# Shaping a minibinder for a Streptomyces STAS domain

The target is a STAS domain-containing protein from Streptomyces, and the binder is a 64-residue miniprotein.

Target sequence: MYLSNYHIADRLVIEVPEIIDIANTGQVAAGLEDLLRAPAANGVVIDLRAPIITVAGLQTLLSCQRTAREHGVTLSVAADRPMVRKAFRLTGVHRTIPVHSSLADALAAA

Starting binder: DDDIWFALRYRRGRVEVEPLPASSAMSYRSPPYGQEAVAADSEEQARAQGRRRLDFRRRRYPDA

Folding the sequences together gives this model.
């Protein structure tokens, strides 16, 4: 699956515009993993714009974090929806993957 | 409020929704059993997402 992406300075931003769910999780994971193997950047920010998140989405992000770590690349998430950030917090995923309320904040934190 | 997780089970053209404890959410397996866990503000929102996904799958068949 192709995921729209672009560089800002030394970071790769990957846009994930849709909810990751049982219908698309395999394709989204494959697209993210392909980009993470060779990001041409020191860090990657995944921009989640969907209003909700599934467990499949969280598990996909955790797999991506393992891949990023294997390639020496930092990974963080921008999620503008409070429900999505709450899901990270309640599952403890925020302790493994930094989550920010905006893309600007995610880029500034690095 | 920790009650944000819901199990969605897809059966015979409908979705069944039930609350899911946060402690169980990350161990809930979605594929291949036609089920998934979602975080939502209400059971109604979770059900709406499940129904939206059913309709999307039906449209795929005419395009195949």

The target's site includes a loop running through I19, D21, I22 and A23, a stretch from I52 to V55, and a helical face bearing M83, K86, A87, L90 and T91. All structures and binding effects here are computed, not measured.

Each round mutates the current lead, initially the starting binder, and is judged against it. Residues belong to the binder unless marked as the target's.

## The third strand and its surroundings

Is the Q49R variant better, worse or a tie? Prediction: worse. Q49, in the second helix, rests against target I19 and I52. Arginine may be too long or too charged for these hydrophobic neighbors, though the variant has no reliable pose to confirm it.

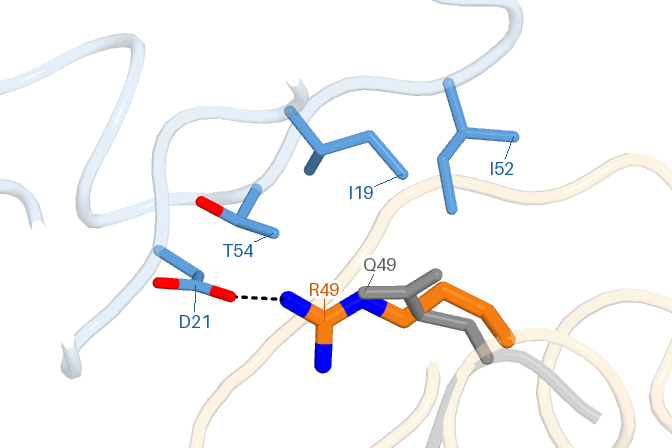
Q49R near target I19, D21, I52 and T54, with the old side chain gray, the new one orange and target residues blue. Dashes in these pictures mark polar contacts in a single prediction; the text follows the consensus of the predictions, so the two can differ.

For binding, is I4A/A39E an upgrade or a downgrade? Prediction: a large downgrade. I4 lies against target M83, K86, A87 and L90, while A39, in the third strand, forms a backbone hydrogen bond with target I53. The variant cannot be placed confidently. Lost hydrophobic bulk or the new charge could be responsible.

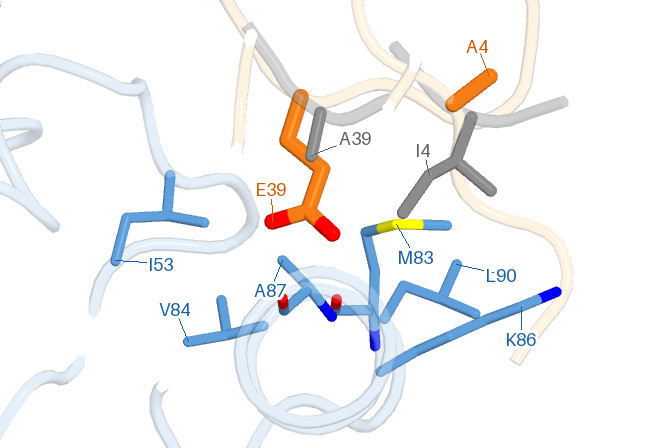
I4A/A39E laid onto the earlier pose, near target I53, M83, K86, A87 and L90.

Is Q35Y/A39L a neutral change? Prediction: no, it's detrimental. Q35 only grazes target I22, whereas A39 pairs directly with the target's backbone. Both third-strand side chains grow and the pose becomes uncertain, so we cannot blame either alone.

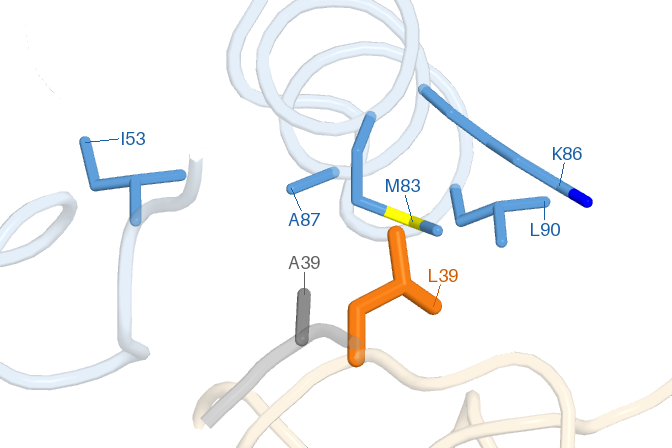
A39L near target I53, M83, A87 and L90.

Does Y10A/A25S/R53E come out better, worse or tied? Prediction: worse. Y10 leans on target I22, A25 brushes target V55, and R53 forms a salt bridge with target D21. Reversing that charge could cause repulsion, but with three mutations and no dependable pose, this remains a guess.

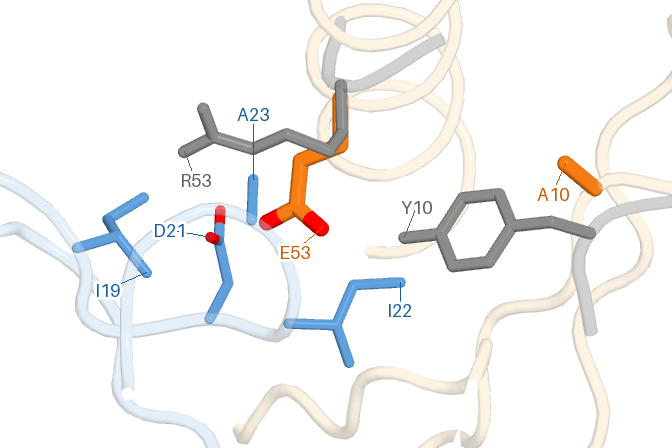
R53E and Y10A laid onto the earlier pose, near target I19, D21, I22 and A23.

Is A39F an upgrade or a downgrade? Prediction: a downgrade, with no trustworthy pose. This time position 39 changes alone. Phenylalanine can make the same backbone hydrogen bond as alanine, so the likely difficulty is fitting a ring where the chains run so close.

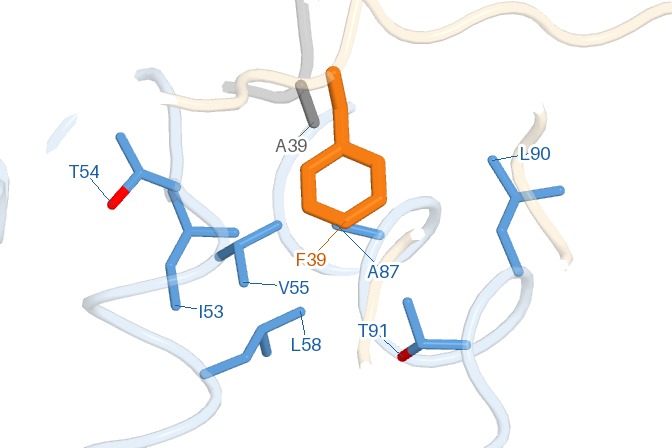
A39F near target I53, V55, L58, A87 and T91.

Does D2E/A39I/R53F leave binding unchanged? Prediction: no, it's detrimental. D2 makes only glancing contact with target L90. The other mutations enlarge position 39 and remove the charge that pairs with target D21. Either might matter, but the placement is too uncertain to tell.

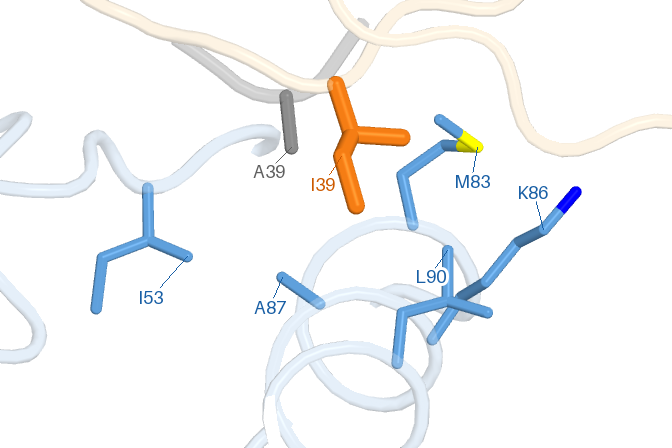
A39I near target I53, M83, A87 and L90.

## The loops and the second helix

How would you tag R12G: better, worse or tie? Prediction: about a tie. Neither arginine nor glycine at this loop position holds a contact with the target, which fits the indifference. The starting binder remains the current lead.

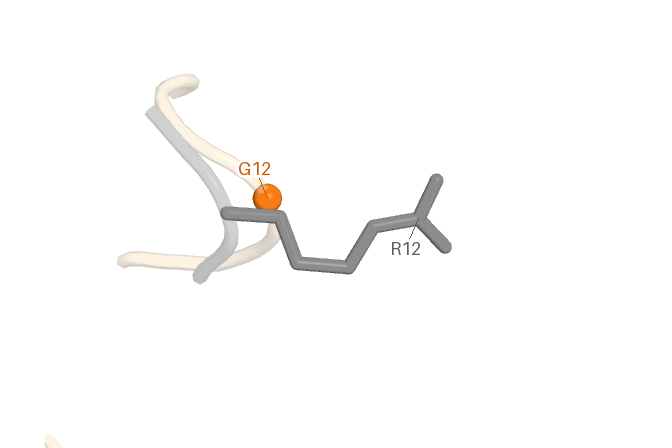
R12G, with no target residue close enough to draw.

Would P31E be an upgrade or a downgrade? Prediction: an upgrade, and it becomes the current lead. The loop proline has no lasting target contact, while glutamate just reaches target I22. Freeing the backbone from proline's ring may help the loop settle. R53 loses its salt bridge to target D21, so a design can improve without that pair.

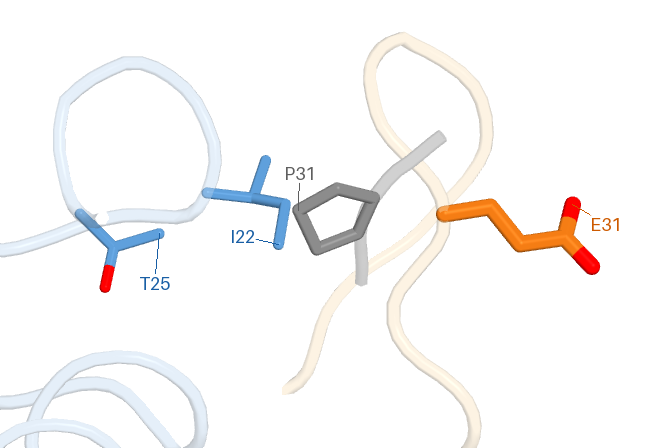
P31E near target I22 and T25.

Is R57I/Y61F neutral for binding? Prediction: no, it's beneficial, and both mutations are carried forward. Position 57, in the second helix, and position 61, just beyond it, become more hydrophobic, but neither steadily touches the target just before or after the change. Elsewhere, M26 gains target V93 and Q49 loses target I19. These shifts do not clearly explain the gain.

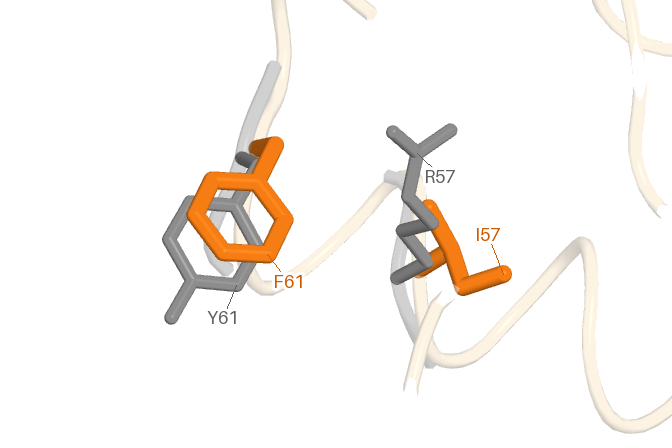
R57I/Y61F, with no target residue within drawing range.

Is E36S/A40I better, worse or a tie? Prediction: far worse, with no convincing pose. E36, in the third strand, rests on target I22, and A40, just past the strand, skims target I52 and M83. Serine may give up useful packing, or branched isoleucine may crowd the strand's end.

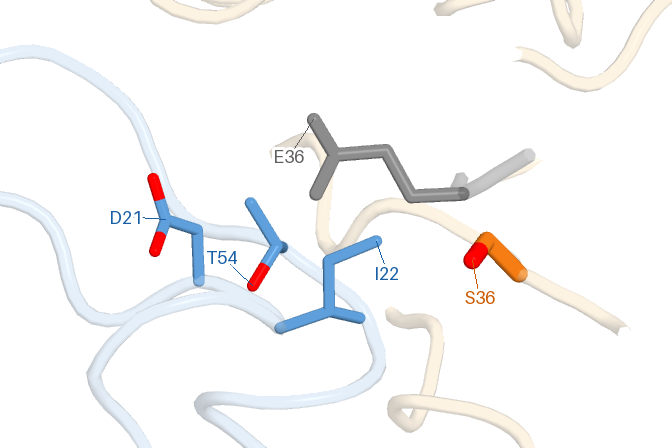
E36S laid onto the earlier pose, near target D21, I22 and T54.

Should we call Y33W an upgrade or a downgrade? Prediction: a downgrade. The loop tyrosine lightly touches target I22, while the larger tryptophan settles against target A23. The contacts do not explain the loss, but they remind us that added packing need not help.

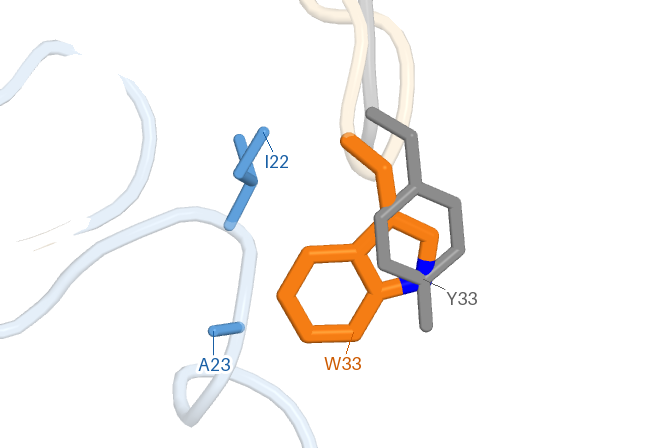
Y33W near target I22 and A23.

Is A40Y/D41E a neutral pair? Prediction: no, it's strongly detrimental. Y40 presses on target I52, and E41 keeps aspartate's contact with target M83. Polar bonds to target D21 and I22 return, but Q45 loses target I52, A22 loses target L90 and M26 loses target V93. The bulkier loop may be shifting the binder.

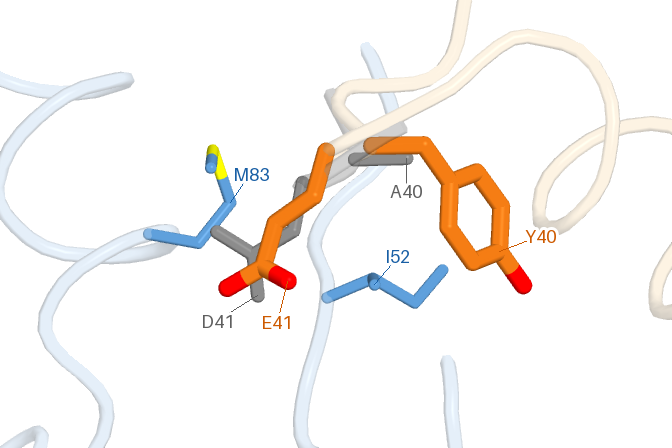
A40Y/D41E near target I52 and M83.

Where does D55P land: better, worse or tied? Prediction: far better, making it the current lead. Position 55, in the second helix, has no steady target contact with either side chain. Proline tends to bend or break helices, so it may reposition the binder indirectly. E36 gains packing on target D21 and a hydrogen bond to the backbone of target I22. M26 trades target L58 for target V55, while W5 loses target L58 and A22 loses target L90.

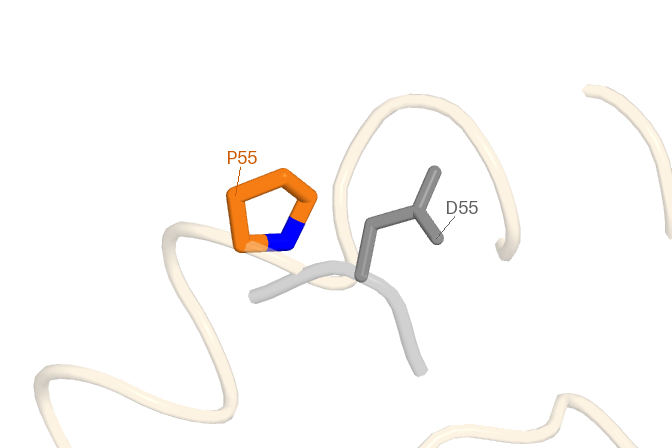
D55P, with no target residue near enough to show.

## The first helix and the strands

For binding, is M26R/A39I/F61Y an upgrade or a downgrade? Prediction: a downgrade. M26, in the first helix, sits against target V55 and T91, contacts that arginine fails to keep. I39 retains the backbone bond and packs against target I53, M83 and A87, so a larger residue can fit here, though V38 loses target I52 and I4 loses target K86. Position 61, by now on target I22, stays there as tyrosine. Losing methionine's hydrophobic contact is a plausible cause, but is not tested alone.

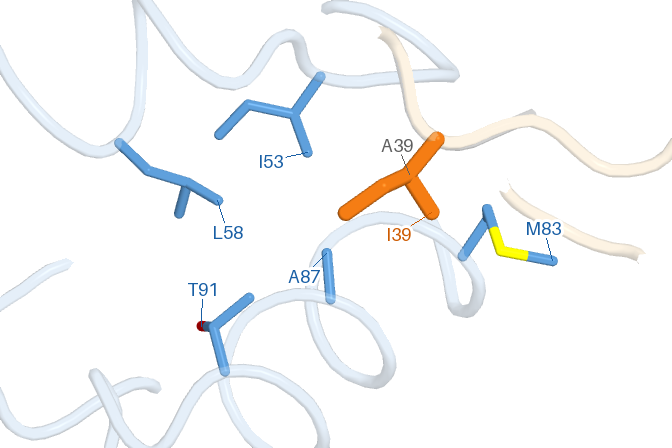
A39I near target I53, L58, M83, A87 and T91.

Does A7G/Y28F/P32S make no difference? Prediction: it does make one, and it's beneficial, so all three join the current lead. These positions, in the first strand, the first helix and a loop, hold no target contact before or after. However, R29 now lies against target I22 and A56 and hydrogen bonds to target Q59, while M26 leaves target T91. Together, the mutations may let R29 swing into place.

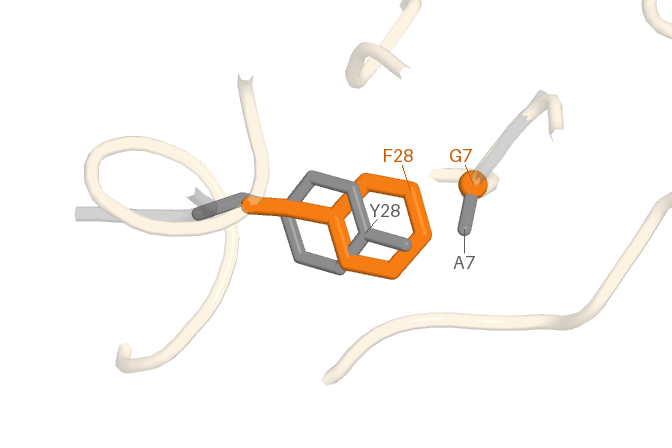
A7G and Y28F, with no target residue close enough to draw.

Is V38E better, worse or a tie? Prediction: far worse, and the pose becomes unreliable. V38 nestles against target I52 and T54, between the backbone bonds made by A37 and A39. Valine suits a strand and a snug hydrophobic contact, whereas glutamate probably brings a charge that is costly to bury.

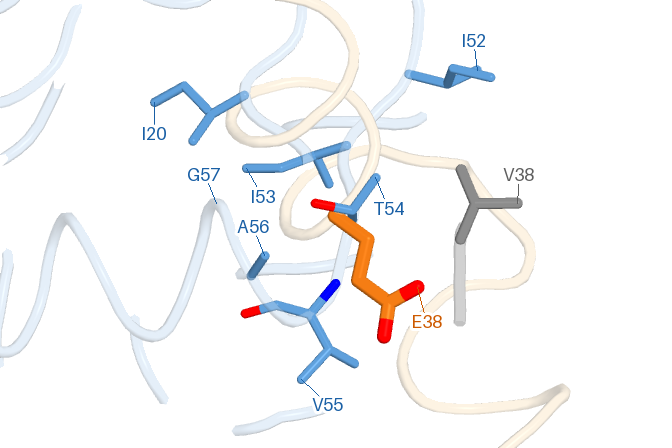
V38E laid onto the earlier pose, near target I52, I53, T54 and V55.

Does Y10E count as an upgrade or a downgrade? Prediction: a large downgrade. Y10, in the first strand, now only brushes target I22, and glutamate makes no steady contact. R29 and E31 also lose target I22, and A39 loses target M83, despite new contacts for M26 and Q49. The ring may support the residues around it, which would also fit the earlier loss involving Y10A.

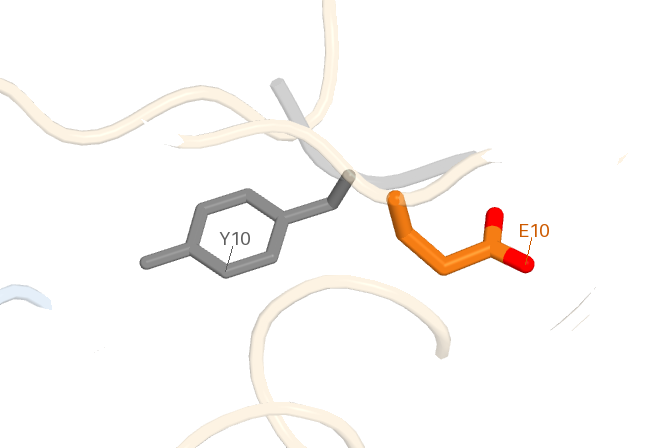
Y10E with the old binder laid onto the new pose and no target residue near enough to show.

Is D41H a neutral change? Prediction: no, it's detrimental. Both loop residues rest on target M83. E36 loses target T54 while M26 gains a backbone hydrogen bond to target Q59, which leaves the cause unclear.

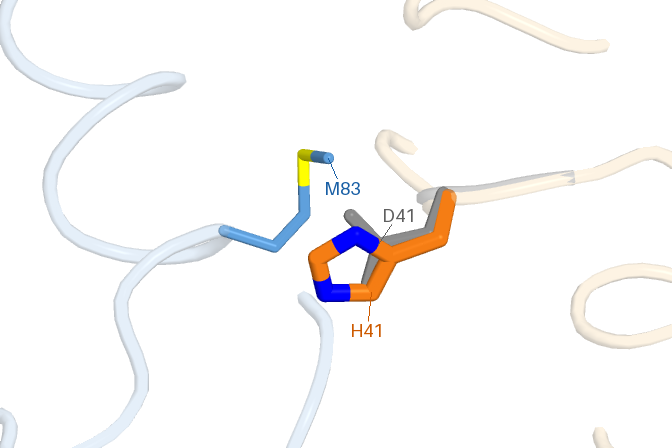
D41H beside target M83.

## What this target wants

The best design carries A7G/Y28F/P31E/P32S/D55P/R57I/Y61F. It is predicted to bind far better than the start, with a confidently modelled interface.

Final binder: DDDIWFGLRYRRGRVEVEPLPASSAMSFRSESYGQEAVAADSEEQARAQGRRRLPFIRRRFPDA

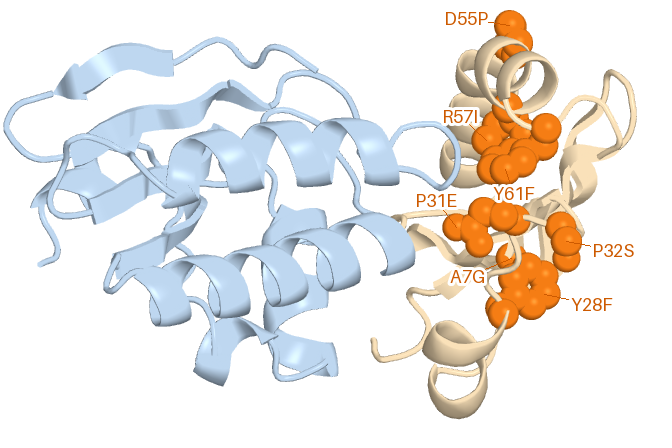
The final complex, with the target pale blue, the binder pale orange and side chains that differ from the start as orange spheres.

The predictions favor a central strand whose A37 and A39 form backbone hydrogen bonds with target V55 and I53, with hydrophobic V38 between them. On one flank, they keep nonpolar side chains: I4 on the target's M83 to L90 face, W5 on target V55, L58 and T91, and M26 on target V55.

On the other flank, R29, E31, E36, I57 and F61 gather around target I22, apparently supported by aromatic Y10. Q45 and Q49 cover target I52, R29 hydrogen bonds to target Q59, and R53 again pairs with target D21. Proline at 55 is favored, probably for its effect on shape, since the gains all come from positions with no steady target contact beforehand.

The predictions argue against glutamate at 10 or 38, tryptophan at 33, histidine at 41 and arginine at 49. They also favor keeping alanine at 39 and 40: every variant enlarging either fares worse, although only A39F tests this alone.